# Designing a minibinder against the bacterial ATP synthase epsilon chain

Target, the bacterial ATP synthase epsilon chain: MDITIVTPDGELYKETVNSIIVSSSNNGNYEILPDHLPIVSTIDTGYIKLCQNDLVYFVVVINGIVENRNNQIRVIAQDAYIGKSKDQAMENLEQIRKDRINENKKRNIELAKAEKELQKQIKQTGAGSL

Starting binder, 79 residues: NNDTITLNLKLEVDDDDTITITLTLTYKDDNGDTETLTIIYTLKDGKSSLSPTGAVKGVPSDEREKAVFQFFDLIDAVQ

Modelled complex:
Amino acid sequence: MDITIVTPDGELYKETVNSIIVSSSNNGNYEILPDHLPIVSTIDTGYIKLCQNDLVYFVVVINGIVENRNNQIRVIAQDAYIGKSKDQAMENLEQIRKDRINENKKRNIELAKAEKELQKQIKQTGAGSL
Amino acid sequence: NNDTITLNLKLEVDDDDTITITLTLTYKDDNGDTETLTIIYTLKDGKSSLSPTGAVKGVPSDEREKAVFQFFDLIDAVQ
């Protein structure tokens, strides 16, 4: 069974796995095994446990969409981070998300300043301002 | 093929300050048969949810991802 995990920054993970466990605050825990029926589900906040024989990894997710069809799993996540420790991976992800939210607020302030400056220039030149 | 892919993104704010963002992605094939994926994001009192319905098997994975990423941009704007 193949899994691909993508974010706006690119492909985070692409491997063959034996199984996955999806855990989310909104849907609880469920497992996807080979030949599972087609499913589309979400992760509000949670993780994906990746099982490759004896190896276990966690992908922590905030706002994800899970698609499974024909032993092909595709996860499209707003925020995701992979690690061997679920708690450490979530802590890292929350910091990355916090930094992004702060940068968006900073950008919105700069756009508001630029809009006010443009309005001043329009009024000074006598161009039709409405 | 003369297939059609339609993307609609809608943002709504209700009287109780509930924010709803809806992605609708529709695929129509040459025979006029349609597939629709709808994803609804709701934010109220700091709690959010995602609720998908349907699927769009006829839409290439890169185009589905692009549509979902635009939907995520709207989610960022309200957080």
């Amino acid at each position: 069974m193949d899994i691909t995990i993508v974010t706006p920054d690119g492909e985070l993970y692409k491997e063959t796995v034996n199984s996955i466990i999806v855990s989310s605050s909104n849907n609880g825990n469920y497992e996807i095994l080979p030949d599972h029926l087609p499913i589309v589900s979400t992760i509000d906040t949670g993780y994906i446990k990746l099982c490759q024989n004896d190896l276990v990894y966690f992908v922590v997710v905030i706002n994800g969409i899970v698609e499974n069809r024909n032993n092909q799993i595709r996860v499209i996540a707003q925020d995701a981070y992979i690690g061997k420790s679920k708690d450490q991976a979530m802590e890292n992800l929350e910091q990355i998300r916090k930094d992004r939210i702060n940068e968006n607020k900073k950008r919105n302030i700069e756009l508001a300043k630029a809009e006010k400056e443009l309005q001043k220039q329009i009024k000074q030149t006598g161009a039709g301002s409405l | 093929n003369n297939d059609t892919i339609t993307l609609n993104l809608k943002l709504e704010v209700d009287d109780d300050d509930t924010i709803t963002i809806t992605l609708t992605l529709t695929y129509k094939d040459d025979n006029g048969d349609t597939e629709t994926l709808t994803i609804i994001y709701t934010l109220k009192d700091g709690k959010s949810s995602l609720s998908p319905t349907g699927a769009v098997k006829g839409v290439p994975s890169d185009e589905r991802e692009k549509a979902v990423f635009q939907f995520f941009d709207l989610i960022d704007a309200v957080q």

The site lay mainly on the target's strands, including Val6, Val40, Thr42, Asn63, Ile65, Glu67, Arg69, Arg74 and Ile76. It extended to loop residues such as Pro8, Asp44 and Gln78, and to a helix bearing Arg100 and Asn104. The binder faced it with its helix, its third and fourth strands, and the loop leading into the helix.

All structures and outcomes here were computed, so every verdict on binding is a prediction rather than a measurement. Each design added one mutation to the running best, initially the starting binder, and was compared with it.

## The binder's helix, loop and third strand

With Phe72Leu, in the binder's helix, the modelled interface deteriorated sharply. Phe72 had rested against target Asn63, Ile65, Ile76, Ala77 and Gln78, with a backbone hydrogen bond to Gln78. The leucine design could not be placed reliably on the target. Leucine is also hydrophobic, so the size and flat shape of the ring probably mattered.

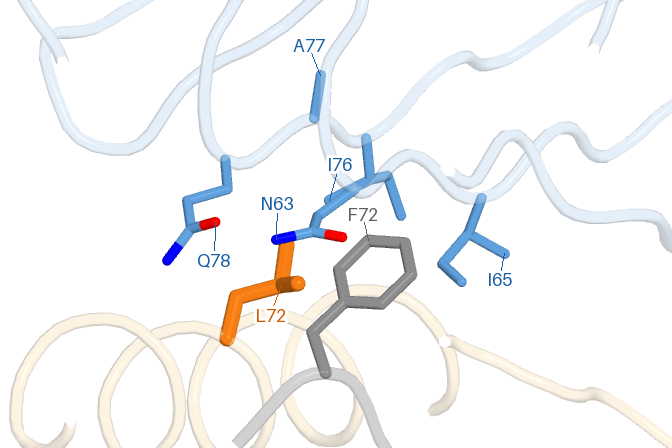
Phe72Leu beside target Asn63, Ile65, Ile76, Ala77 and Gln78, with the old side chain gray, the new one orange and target residues blue. Throughout, dashed lines are the polar contacts of just the one model drawn; the description keeps to bonds found in a majority of the models.

Ala55Phe, in the binder's loop, improved the modelled interface and became the running best. Alanine had only grazed target Val40, whereas phenylalanine lay against both Val40 and Arg69. An aromatic ring can cover a valine and lie along an arginine side chain, which apparently outweighed the lost contact between binder Val68 and target Ile65.

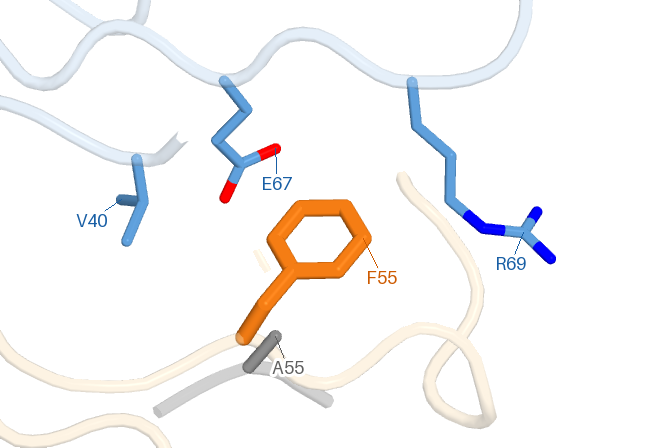
Ala55Phe with target Val40, Glu67 and Arg69.

The modelled interface deteriorated with Tyr41Asp, in the binder's third strand. Tyrosine had brushed target Asn63, and aspartate made no lasting contact. Elsewhere, binder Leu50 traded target Asn63 for Asp44, and binder Phe72 left target Ile76 and Ala77 for Gly64. The tyrosine may have helped to position these neighbours.

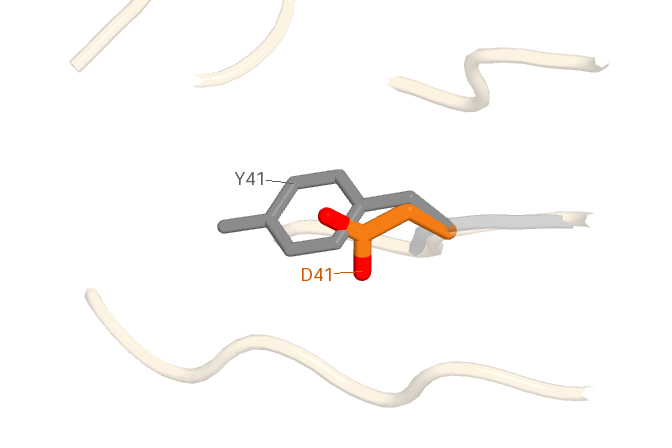
Tyr41Asp, with the old binder overlaid on the new pose and no target residue near enough to draw.

Lys57Pro, in the binder's loop, left the modelled interface about the same. Both residues leaned on target Arg69, although binder Phe72 lost touch with target Ile65. The contact evidently did not require lysine's length or charge. The mutation was not kept.

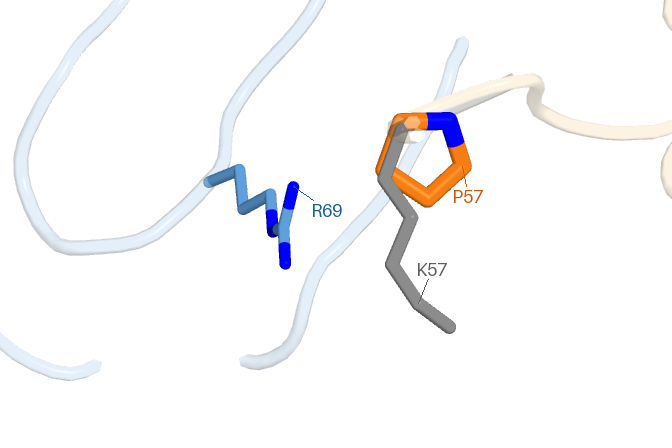
Lys57Pro with target Arg69.

When Asp76Asn was made near the end of the binder's helix, the modelled interface deteriorated. Aspartate had formed a hydrogen bond to target Gln78 and a salt bridge with Arg100. Asparagine hydrogen-bonded to both and added a backbone hydrogen bond to target Asn104, while binder Gln79 also bonded to Gln78 and Arg100. These neutral bonds seemingly could not replace the charge pair, though other contacts went too, including the backbone bond from binder Phe72 to target Gln78.

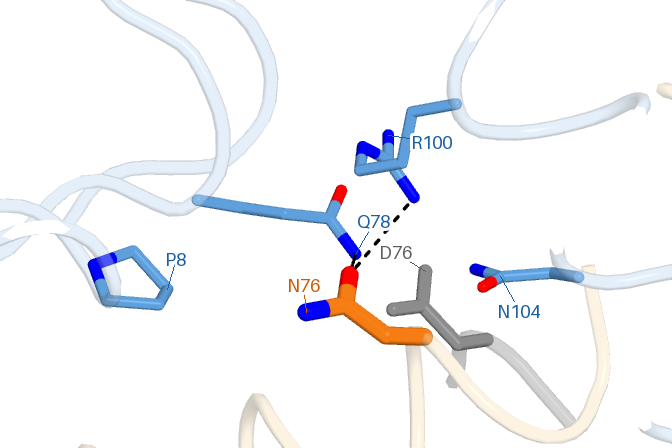
Asp76Asn with target Pro8, Gln78, Arg100 and Asn104.

Phe69Ser, midway along the binder's helix, caused a large deterioration in the modelled interface. The ring had covered a mostly nonpolar patch formed by target Val6, Thr7, Pro8 and Ile76. Without it the binder docked differently, leaving serine in faint contact with target Val40 and Arg69. A small polar side chain presumably could not hold the helix on that patch.

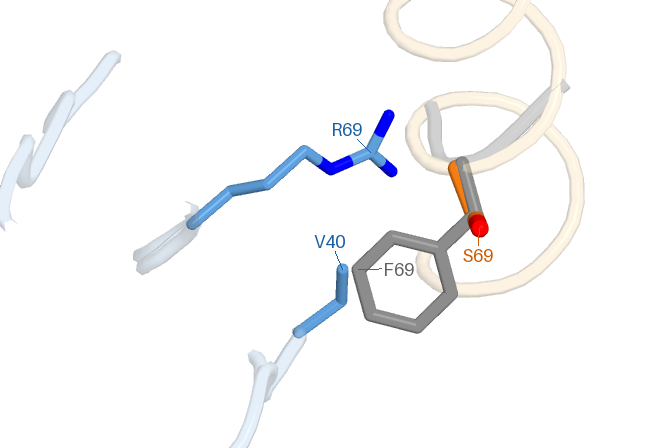
Phe69Ser with target Val40 and Arg69, the old binder overlaid on the new pose.

## The fourth strand and the adjoining loop

Leu50Ser, in the binder's fourth strand, made little difference to the modelled interface and was not kept. Leucine had made backbone hydrogen bonds with target Asn26, Thr42 and Asp44 and nestled against Thr42 and Asn63. Serine held on to Thr42 alone, through packing and a hydrogen bond. The binder moved, and its Phe72 lost several partners. New contacts may have compensated, among them a hydrogen bond from binder Ser48 to target Asp44 and the return of binder Val68 to target Ile65.

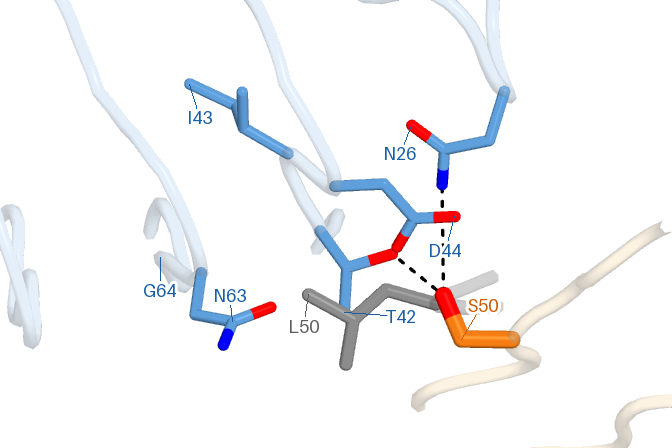
Leu50Ser with target Asn26, Thr42, Asp44 and Asn63.

At the same position, Leu50Ile made the modelled interface deteriorate. Isoleucine kept the backbone bond and packing with target Thr42 but lost Asn26, Asp44 and Asn63. Branching close to the backbone may have changed how the strand fitted. Serine had lost the same partners without penalty, but isoleucine gained nothing elsewhere in exchange.

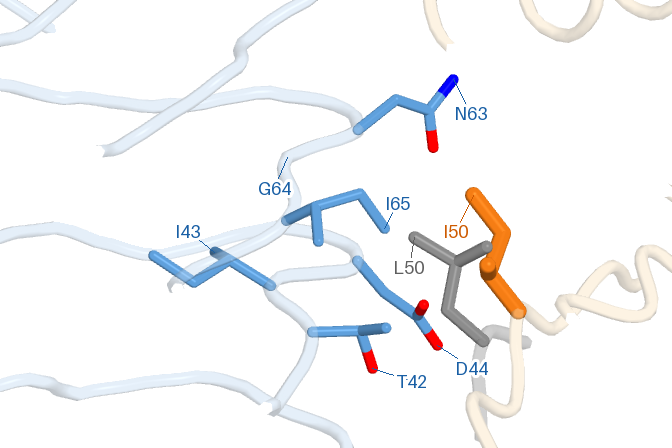
Leu50Ile with target Thr42, Asp44, Asn63 and Ile65.

A deterioration of the modelled interface followed Phe55Lys, in the binder's loop. The ring's contacts with target Val40 and Arg69 vanished, and lysine found no stable partner, although binder Val68 regained target Ile65. A flexible, positively charged chain was probably a poor match for a valine and an arginine.

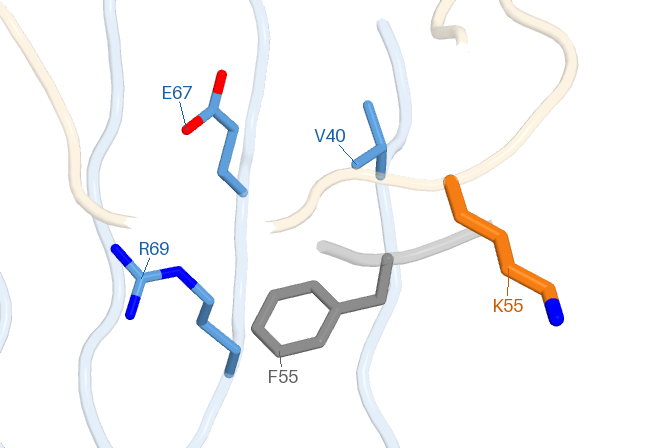
Phe55Lys with target Val40, Glu67 and Arg69.

With Pro52Ala, in the binder's fourth strand, the modelled interface improved greatly, and this design became the running best. Proline had touched target Val40, Ser41 and Thr42, while alanine touched only Val40. The binder settled into a slightly different position, with its Leu50 taking over the contact with target Ile65 from its Phe72. Proline restricts the backbone and lacks an amide hydrogen, so removing it may have let the strand fit better. The contacts alone did not explain so large a gain.

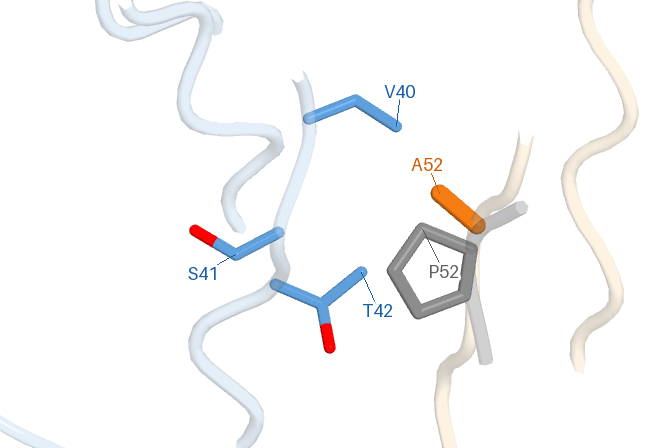
Pro52Ala with target Val40, Ser41 and Thr42.

## The rim of the interface

Ala77Gly, at the end of the binder's helix, left the modelled interface essentially unchanged. Alanine's glancing contact with target Asn108 disappeared and the binder moved somewhat, suggesting that this methyl group had contributed little. The running best stayed as it was.

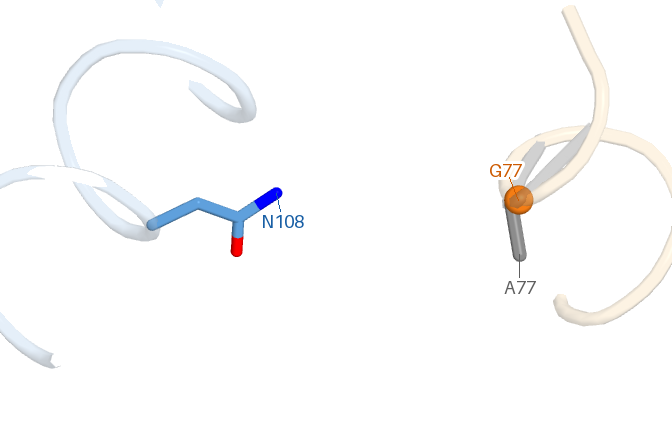
Ala77Gly with target Asn108.

The modelled interface also held steady with Leu37Met, in the binder's third strand. Leucine had skimmed target Val40, and after a small repositioning methionine skimmed Glu67 instead. Neither hydrophobic side chain engaged the target closely, and the mutation was not carried forward.

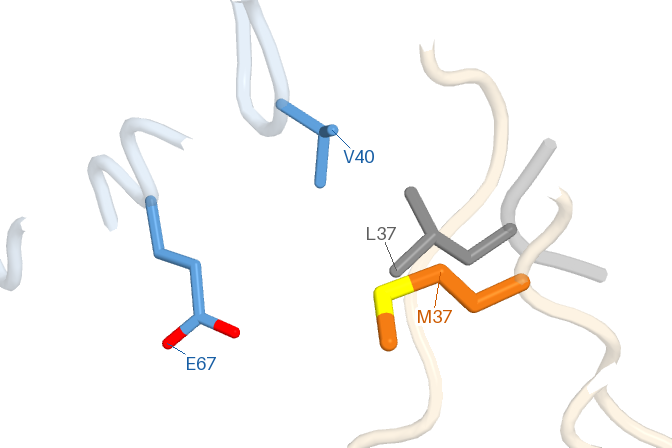
Leu37Met with target Val40 and Glu67.

Ile75Glu, in the binder's helix, made the modelled interface deteriorate severely. Isoleucine had been in only light contact with target Asn63 and Gln78. Glutamate hydrogen-bonded to Asn63, but the binder was displaced, and its Leu50 lost the backbone bond to target Asp44 along with its packing against Asn63 and Ile65. A charged group here may have disturbed the fit of the nearby strand, costing more than the new bond gave.

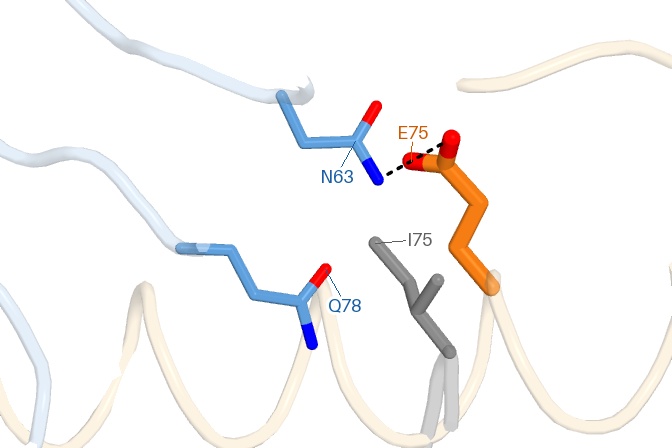
Ile75Glu with target Asn63 and Gln78.

In the binder's loop, Phe55Pro led the modelled interface to deteriorate. In the running best, the ring now lay across target Ile39, Glu67 and Arg69. Proline only grazed target Pro38 and Val40 as the binder moved. Like alanine and lysine, it probably lacked the broad surface needed to cover this area.

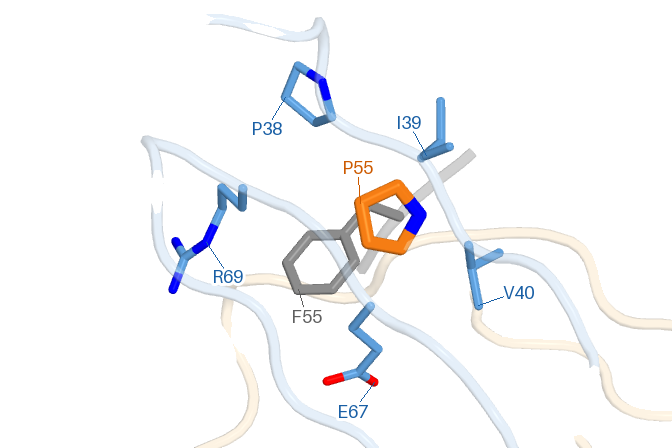
Phe55Pro with target Pro38, Ile39, Val40, Glu67 and Arg69.

The modelled interface deteriorated when Asp76His was introduced into the binder's helix. Aspartate had hydrogen-bonded to target Gln78 and Asn104 and formed its salt bridge with Arg100. Histidine, in a somewhat altered pose, made just a hydrogen bond to Arg100. Together with the asparagine result, this suggested that the negative charge itself was valuable.

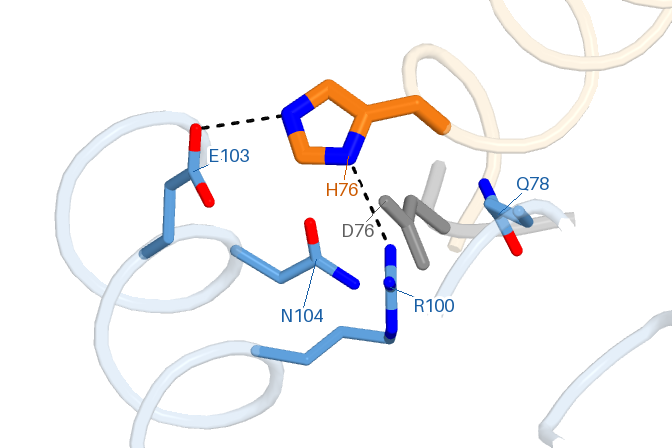
Asp76His with target Gln78, Arg100, Glu103 and Asn104.

## Across the helix face, loop and strand

Phe69Tyr, in the binder's helix, produced no clear change in the modelled interface and was not kept. Tyrosine preserved the contacts with target Thr7, Pro8 and Ile76 and added a hydrogen bond to the Thr7 backbone. It lost target Val6, however, and binder Phe72 slipped off target Asn63 as the binder adjusted. Set beside serine, this implied that the patch needed the ring and merely tolerated a hydroxyl.

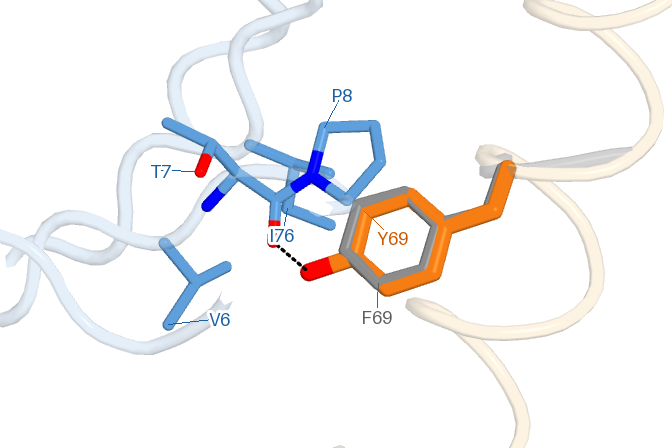
Phe69Tyr with target Val6, Thr7, Pro8 and Ile76, the old binder overlaid on the new pose.

With Gly54Met, in the binder's loop, the modelled interface deteriorated. Methionine, like glycine, hardly reached target Val40. The binder moved, and its Phe55 replaced its Ala52 against Val40. These small changes did not account for the result, though glycine may have allowed a loop shape that methionine disfavored.

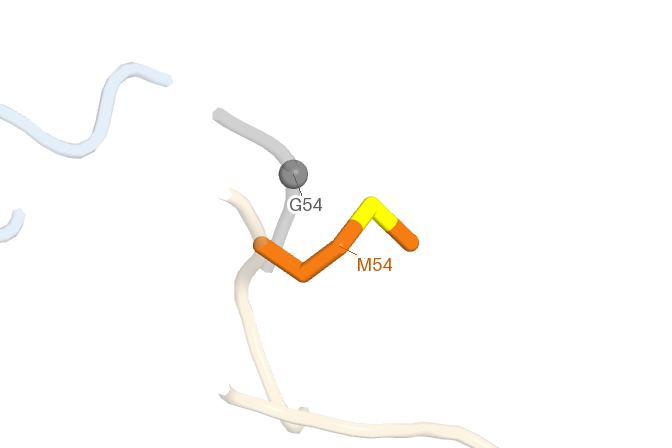
Gly54Met, with no target residue near enough to draw.

Phe72Arg, in the binder's helix, brought a steep deterioration in the modelled interface. Phenylalanine had sat against target Asn63, Ile76, Ala77 and Gln78, with its backbone bond to Gln78, and the arginine design had no trustworthy docked position. Neither a long charged chain nor the smaller leucine had substituted for it, pointing again to the ring's shape.

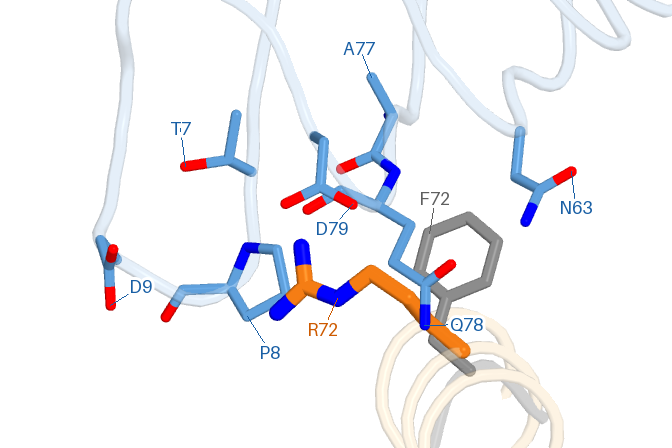
Phe72Arg overlaid on the earlier design's pose, with target residues including Pro8, Asn63, Ala77 and Gln78.

The modelled interface deteriorated greatly with Leu50Asn, in the binder's fourth strand. Asparagine kept its hold on target Thr42 and both touched and hydrogen-bonded to Asp44, but gave up leucine's contacts with Asn63 and Ile65. As the binder moved, its Ala52 lost target Val40, its Phe55 exchanged target Glu67 for Pro38 and Val40, and its Phe72 lost target Ile76. Polarity alone was an unlikely explanation, since serine had been tolerated. That was before Pro52Ala, though, and the newer arrangement may have depended more on leucine reaching Ile65.

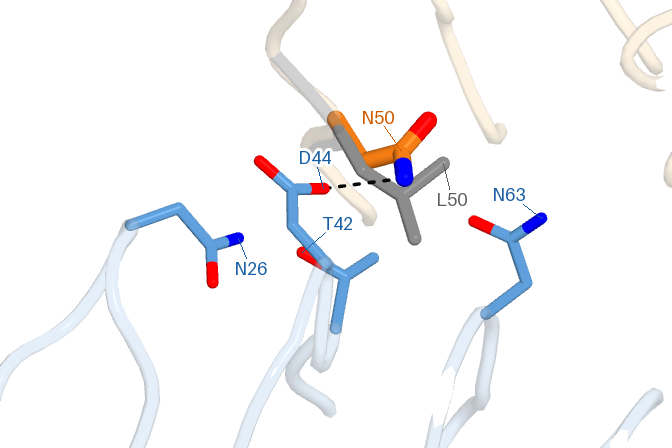
Leu50Asn with target Asn26, Thr42, Asp44 and Asn63, the old binder overlaid on the new pose.

## The interface as a whole

The best design carried Ala55Phe and Pro52Ala. Its modelled interface was confidently predicted and greatly improved over the start.

Its sequence was: NNDTITLNLKLEVDDDDTITITLTLTYKDDNGDTETLTIIYTLKDGKSSLSATGFVKGVPSDEREKAVFQFFDLIDAVQ

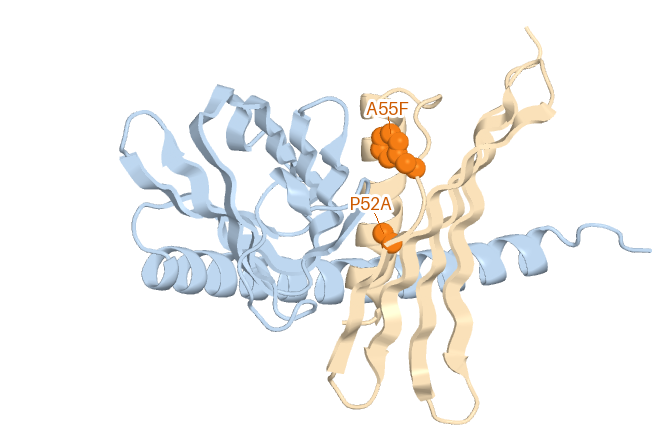
The final complex, with the target pale blue, the binder pale orange and the side chains that differ from the start as orange spheres.

The predictions favored aromatic rings at three binder positions. Phe72 lay against target Asn63, Ile76, Ala77 and Gln78, and Phe55 against target Ile39, Glu67 and Arg69. Position 69 covered the patch around target Pro8 and Ile76, where phenylalanine and tyrosine did about equally well.

They also favored a negative charge at binder position 76, facing target Arg100. The binder's Arg64 and Glu65 formed further salt bridges with target Glu67 and Arg74, but were never varied. Along the fourth strand, the predictions preferred alanine to proline at 52. Leucine at 50, bonded through its backbone to target Thr42 and Asp44 and reaching Ile65, was never bettered. Binder positions 37, 57 and 77 tolerated the substitutions tried.

The changes to avoid, by these predictions, were removing any of the three rings, neutralizing Asp76, and placing isoleucine or asparagine at 50. Acidic replacements for binder Tyr41 and Ile75 were also disfavored, as was methionine in place of Gly54, even though those residues made little direct contact. New hydrogen bonds did not make up for lost packing or a lost charge pair well enough to improve any design.